Nanobody mutants against an ACT domain-containing protein

Target, the ACT domain-containing protein from Persicobacter: MEKQFWITLFTDEGDNTLKSITDTFLSQEINIQQMSAKESLIPSLMQYDILVNLNPSAIKALQKGLSKLNTVHKALSYEPKEKSSSNTREKIKVALKAVVRKKQMIPMLSAS

Starting nanobody, with both chains numbered sequentially: QVQLVESGGGLVQAGGSLRLSCAASGSNSRFDNVGWYRQAPGKQRDFLAVILFDGTTAYADSVKGRFTISRDNAKNTAYLQMNSLKVEDTAVYYCAAEIEGSIDSFYWGQGTQVTVSS

Computed backbone of the complex, before any changes:
Amino acid sequence: MEKQFWITLFTDEGDNTLKSITDTFLSQEINIQQMSAKESLIPSLMQYDILVNLNPSAIKALQKGLSKLNTVHKALSYEPKEKSSSNTREKIKVALKAVVRKKQMIPMLSAS
Amino acid sequence: QVQLVESGGGLVQAGGSLRLSCAASGSNSRFDNVGWYRQAPGKQRDFLAVILFDGTTAYADSVKGRFTISRDNAKNTAYLQMNSLKVEDTAVYYCAAEIEGSIDSFYWGQGTQVTVSS
């Protein structure tokens, strides 16, 4: 029995990222019901929110596959009723914080 | 409607300091994340710093060690402390913020001029 799931991705900007995401869904014959993309305050960081129907046994495999894409820094999945929950909001904030900390570690070599 | 208002800009001598403020007006919406940017005439807008809701910060390399972003959640205000200013820091400075619960990416302020003289 298929169920609805939300997937949140924190990614690099660019057409390659969008292409990689949609290719993943197409190759697994997964229909995207809704998709939104928004810029963040952090340079070159995007947030995607994607609504899909899947068998519950398949969502973790999809999430794992998306997280392996070169331009995807973090992937989360949750059910629609969880999307506005405080627990889900905290998971999203923790994920964003981890991405910000990773990006901050790279520039130290070029300081003048 | 949320509007962001920058303040604290002005004229300062090289080596000096300024503290910019960014406050939300209109609605009672709280900041989630706040960033500072600047734009000199004829140039693209540069990222300077961001502060997340939990206080986590990140800085552009060009200002690391000289600029400090901070926030006061009780006042719903963010600050940019700018030390050791250089003529090259002359620009219009903008804040941008994500507002808790908003469907927009983020809101921009109108900007405040900072001019650093030699």

Every structure and binding outcome here is a computational prediction, and none comes from an assay.

1. What is the expected effect of D54F/Y59R/F106Y relative to the parent sequence, initially the starting nanobody? In CDR2, D54 makes a salt bridge with target K97, and the Y59 backbone hydrogen-bonds to target Q104. In CDR3, F106 lies against target E39, S40 and L41. Result: Binding is likely impaired, so the parent stays. No reliable pose emerges. Losing the charge that pairs with K97 may contribute, but the three mutations cannot be separated.

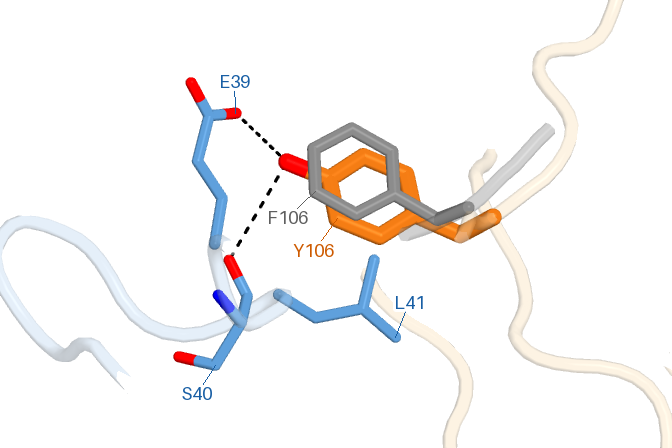
F106Y beside target E39, S40 and L41, with the old side chain gray, the new one orange and target residues blue. These views use one predicted model apiece and draw its polar contacts as dashes; some don't hold up in repeat predictions, and the text doesn't count them.

2. How is binding affected by V34L/D54S/S105K? V34 in CDR1 grazes target L41, D54 pairs with target K97, and S105 in CDR3 brushes target K38 and E39. Result: Negatively, the prediction says, and the mutant has no dependable placement. Serine cannot form a salt bridge, so the missing aspartate is again a suspect.

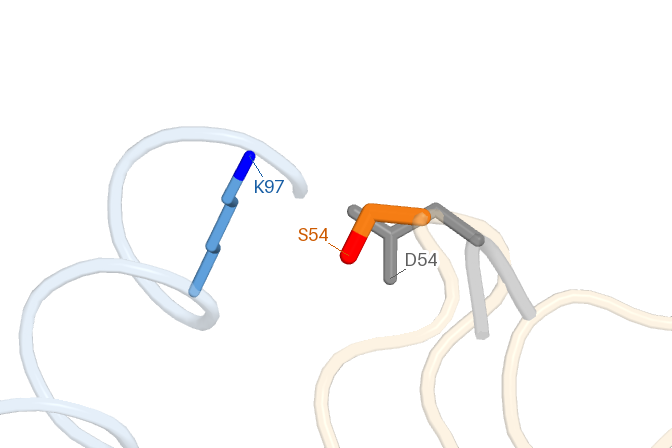
D54S beside target K97.

3. Would the A97G/E98I mutant bind less well than the parent sequence? Both positions are in CDR3, where A97 only skims target L41 and E98 rests against it. Result: Yes, it is predicted to bind less well, and its pose is uncertain. Glycine may loosen the base of the loop, or isoleucine may fit poorly there.

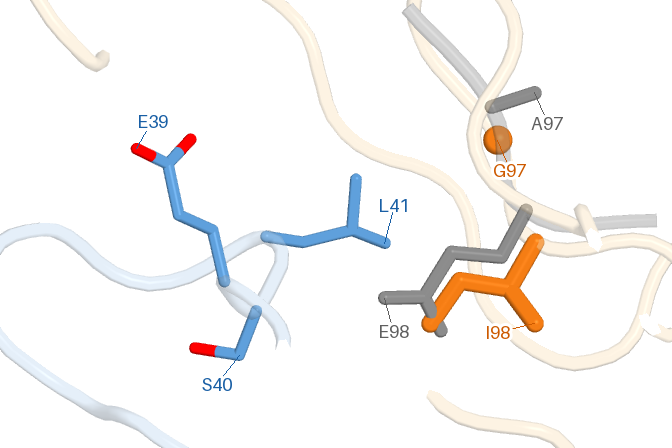
A97G/E98I near target E39, S40 and L41.

4. Is binding impaired by V50L? V50 in CDR2 sits against target L41 and I42. Result: No, predicted binding is preserved, and the parent keeps V50. Leucine retains both contacts and also reaches target V100. This hydrophobic patch seems to have room for another carbon without rewarding it.

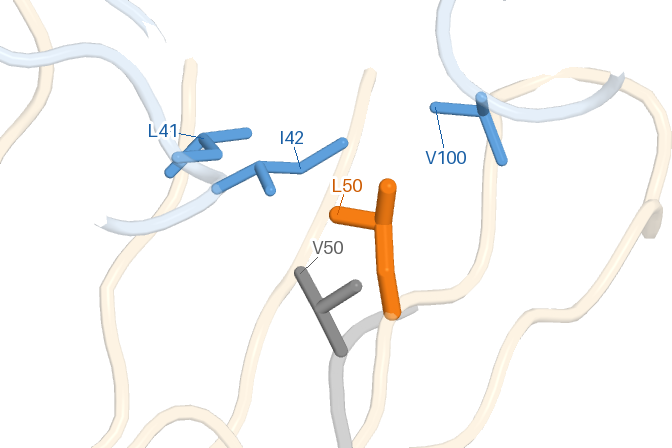
V50L with target L41, I42 and V100.

5. What should we expect from F53M/A58E/F106V? In CDR2, F53 lightly touches target K93 and A58 meets target Q104, while F106 covers target E39 through L41. Result: Binding is likely weaker than the parent's, with no trustworthy pose. A charge at 58 could be costly to bury, though either lost aromatic ring might also matter.

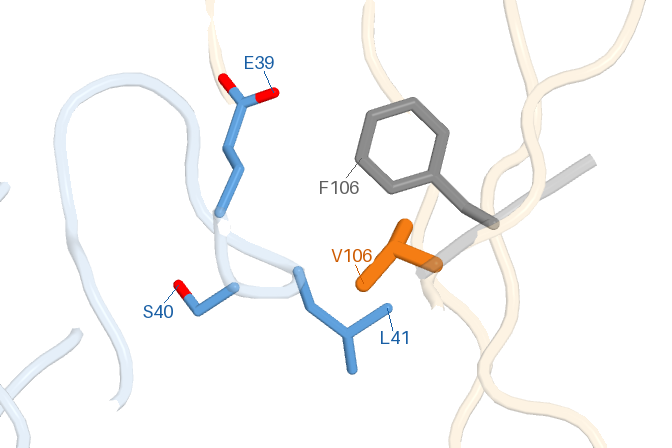
F106V beside target E39, S40 and L41.

6. How does L52V/A97V affect binding? L52 in CDR2 leans on target K97 and V100, and binder A97 is at the edge of target L41. Result: Negatively, by prediction, and no clear binding arrangement is found. The shorter valine at 52 may fall short of the target helix, or the added bulk at 97 may disturb CDR3.

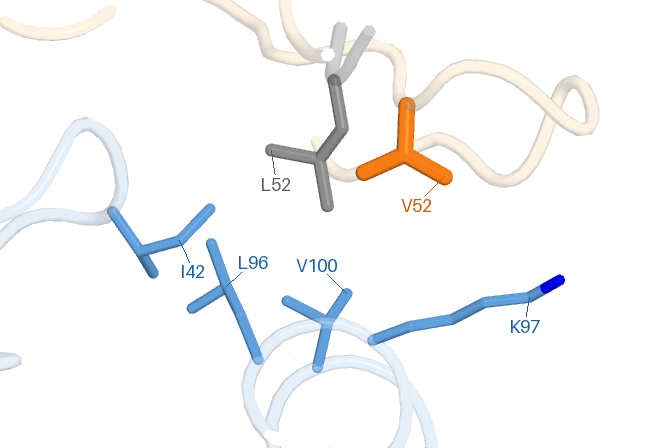
L52V near target I42, L96, K97 and V100.

7. Would T57I/F106I bind less well than the parent sequence? T57 in CDR2 makes marginal contact with target Q104, and F106 spans target E39, S40 and L41. Result: No, it is expected to bind about as well, and the parent is unchanged. I57 has no persistent contact, while I106 keeps target S40 and L41 but loses E39. An aromatic ring at 106 therefore appears dispensable.

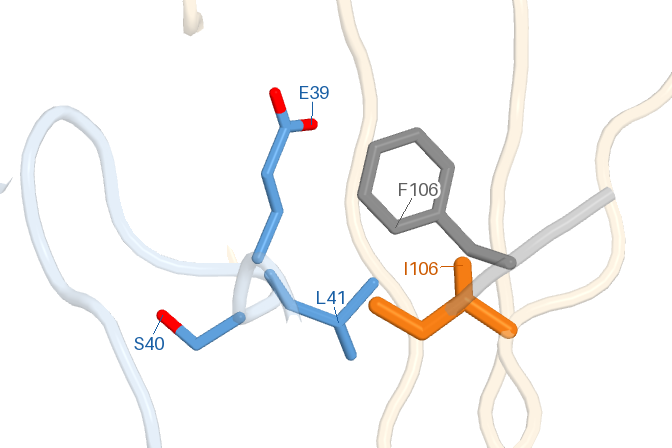
F106I beside target E39, S40 and L41.

8. Is binding impaired by E98F alone? The parent's glutamate lies against target L41. Result: Yes, the prediction is severely impaired, and no credible pose remains. A ring might seem a natural partner for leucine, yet this position may need the shape or charge of glutamate.

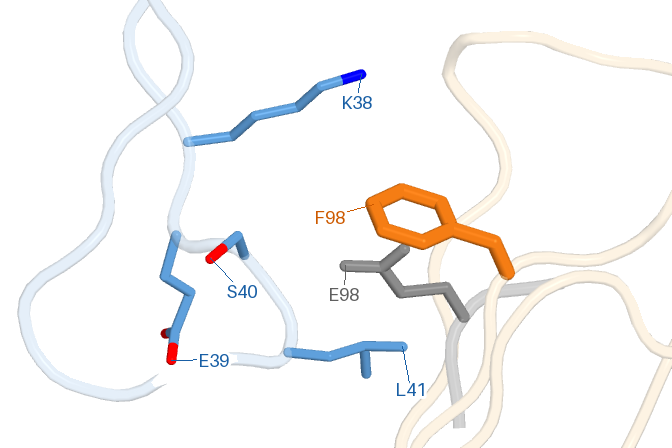
E98F near target K38, E39, S40 and L41.

9. What is the expected outcome of A58L/S102D/F106P? A58 touches target Q104, S102 in CDR3 has no lasting contact, and F106 lies along target E39 through L41. Result: Binding is likely improved, and this mutant becomes the parent sequence. The pose shifts: L58 meets target K103, P106 just brushes target K38 and L41, and D102 still has no steady partner. Leucine may pack along the lysine's hydrocarbon stem and proline may stiffen CDR3, but neither is tested alone.

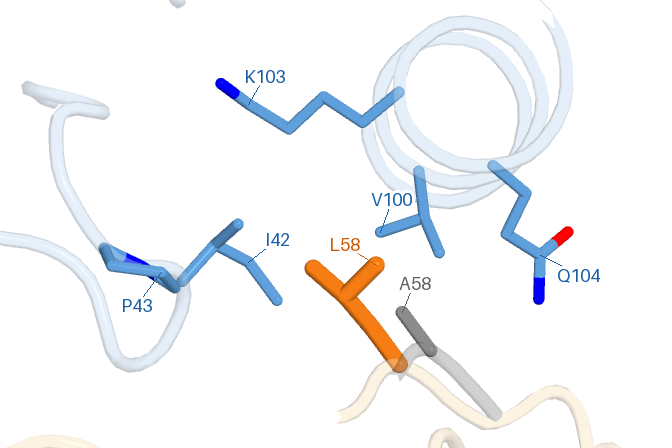
A58L with target I42, P43, V100, K103 and Q104.

10. How is binding affected by L58N/E98G? L58 now rests on target K103, and E98 on target L41. Result: Very negatively, according to the model, which cannot place the mutant with confidence. Asparagine makes position 58 polar and glycine removes the side chain at 98, so two packing contacts are probably compromised together.

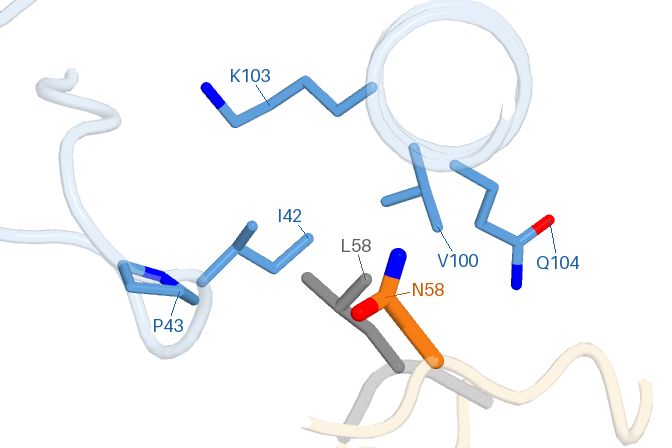
L58N near target I42, P43, V100, K103 and Q104.

11. Would D54S/L58I bind less well than the parent sequence? D54 holds the salt bridge to target K97, and L58 contacts target K103. Result: Yes, far less well in the prediction, with the pose unresolved. Every mutant so far that removes D54 has lost ground, suggesting that its charge matters, though isoleucine's branching near the backbone could also hurt.

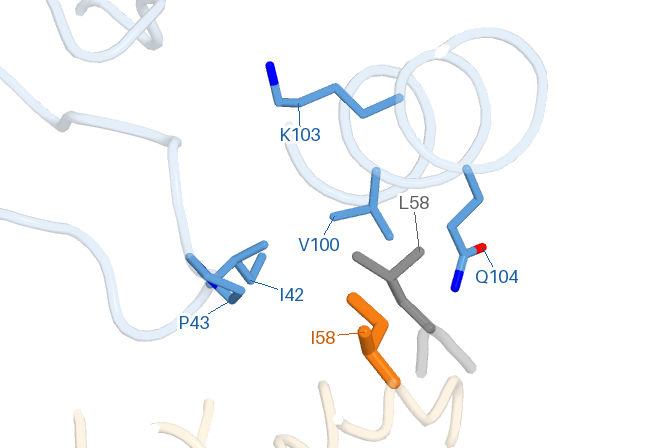
L58I near target I42, P43, V100, K103 and Q104.

12. Is binding impaired by N33F/L52E? N33 in CDR1 grazes target L41 and L96, while L52 lies on target K97 and V100. Result: Yes, computed binding is greatly impaired, and no convincing pose is found. Glutamate could in principle pair with K97, but it probably suits the neighboring V100 poorly. The ring at 33 may share the blame.

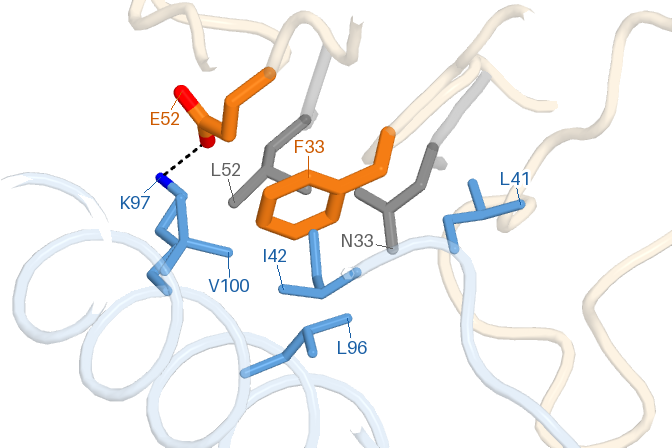
N33F/L52E near target L41, I42, L96, K97 and V100.

13. What do we expect of N33I/G101D relative to the parent sequence? N33 only skims target L41 and L96, and G101 in CDR3 has no stable contact. Result: Binding is likely improved, and both mutations enter the parent. I33 packs against target L41, and D101 forms a salt bridge with target R89. Binder L58 also gains target P43, and binder E100 pairs with target K93. Better hydrophobic cover and complementary charge could both contribute.

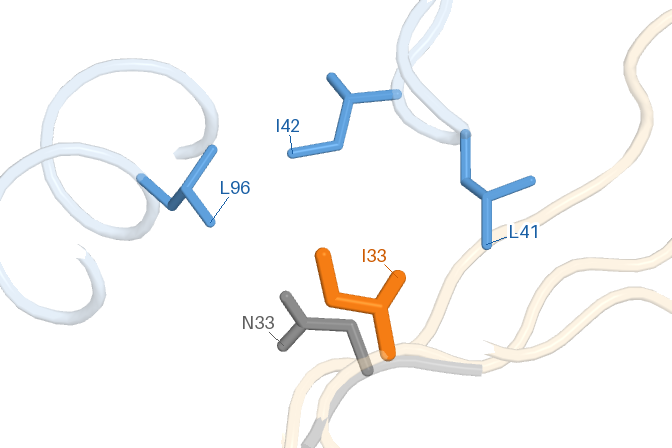
N33I with target L41, I42 and L96.

14. How does T57S/L58F/E98I affect binding? In this parent, the T57 backbone hydrogen-bonds to target Q104, L58 touches target P43, K103 and Q104, and E98 meets target L41. Result: Negatively, as modelled, so the parent stands. All three positions keep their partners, and binder I33 even gains target L96. These contacts do not explain the loss.

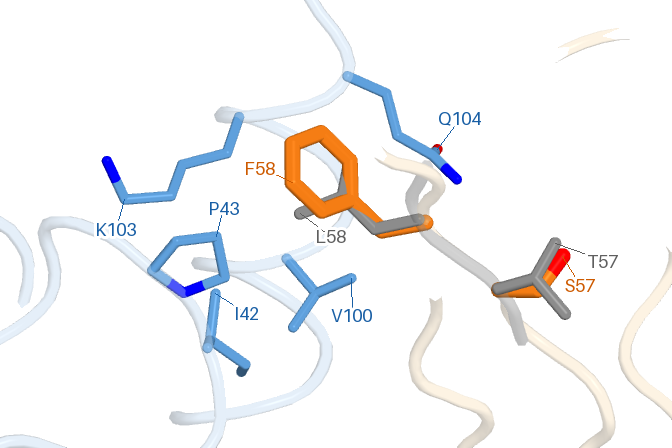
T57S/L58F with target I42, P43, V100, K103 and Q104.

15. Would the I33F mutant bind less well? I33 sits against target L41. Result: Yes, weaker binding is predicted. F33 reaches both target L41 and L96, but binder E98 loses its contact with L41. The larger ring may crowd out a useful neighbor.

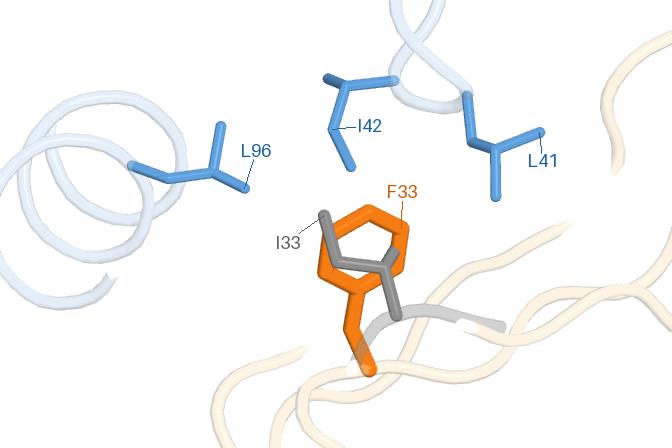
I33F with target L41, I42 and L96.

16. Is binding impaired by L52R/D54E/T57L? L52 covers target K97 and V100, D54 pairs with K97, and the T57 backbone bonds to target Q104. Result: Yes, it is predicted to be badly impaired, leaving no reliable pose. Arginine may be repelled by K97, and glutamate keeps the charge at 54 but changes its reach. No single mutation can be blamed.

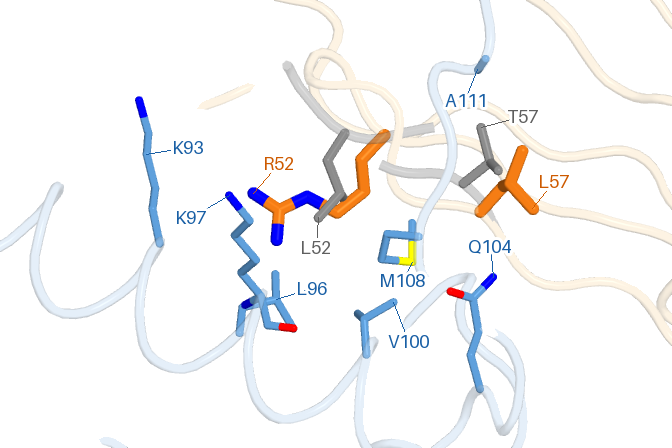
L52R/T57L near target K93, L96, K97, V100, Q104, M108 and A111.

17. What is the expected effect of T57S alone? T57 bonds to target Q104 through its backbone. Result: Binding is likely improved, and S57 joins the parent sequence. The hydrogen bond persists, and binder E100 gains a salt bridge with target R89. Removing a methyl group may let the nanobody settle differently, though the link to that distant pair is unclear. The loss in mutant 14 thus probably came from L58F, E98I or both.

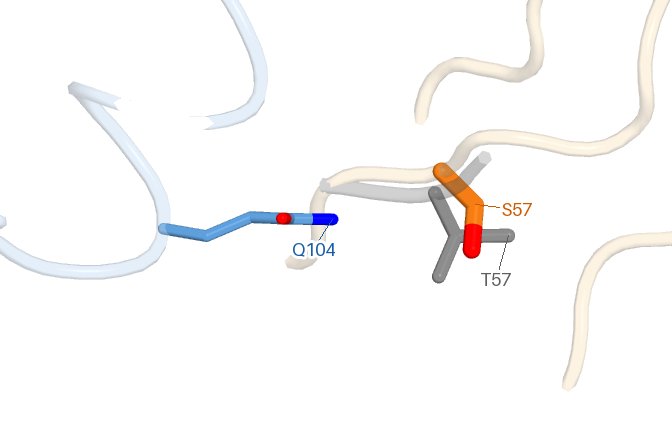
T57S beside target Q104.

18. How is binding affected by I103F/D104S? Neither of these CDR3 residues touches the target consistently. Result: It isn't, really, in the prediction, and the parent is kept. F103 just reaches target S84, and S104 makes no steady contact. Both positions seem peripheral.

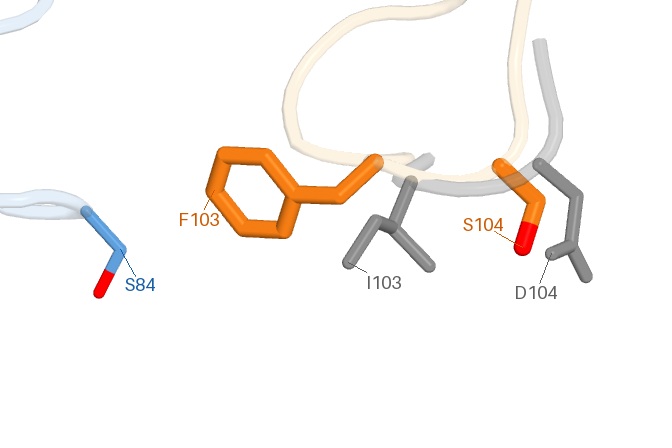
I103F/D104S near target S84.

The best design is mutant 17, which carries N33I/T57S/A58L/G101D/S102D/F106P: QVQLVESGGGLVQAGGSLRLSCAASGSNSRFDIVGWYRQAPGKQRDFLAVILFDGTSLYADSVKGRFTISRDNAKNTAYLQMNSLKVEDTAVYYCAAEIEDDIDSPYWGQGTQVTVSS

It is predicted to bind far better than the starting nanobody, with moderate confidence in the modelled interface.

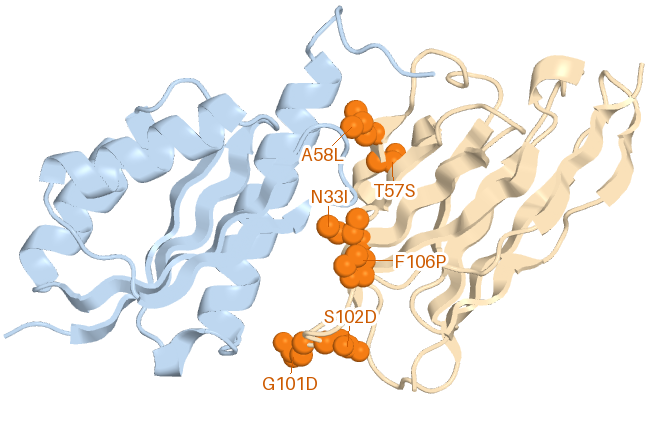
The final complex, with the target pale blue, the binder pale orange and side chains that differ from the start shown as orange spheres.

What does this target want from a binder? The predictions favor close, mostly hydrophobic packing around its L41–P43 loop. Binder I33, Y37, A96, E98 and P106 surround target L41, with Y37 also hydrogen-bonding to its backbone, while V50 meets target I42 and F47 meets target P43. Along the target helix, they favor leucine at binder 52 against K97 and V100, and leucine at 58 against K103 and Q104, also reaching P43. Serine suits position 57, whose backbone bonds to Q104.

The predictions also favor acidic partners for the target's basic residues: binder D54 for K97, D32 and E100 for K93, and E100 and D101 for R89. They argue against phenylalanine at 33 or 98, even where it adds a contact. Every mutant that replaced L52, D54, E98 or L58 was predicted to bind less well, so these are best retained, although only E98 was changed on its own.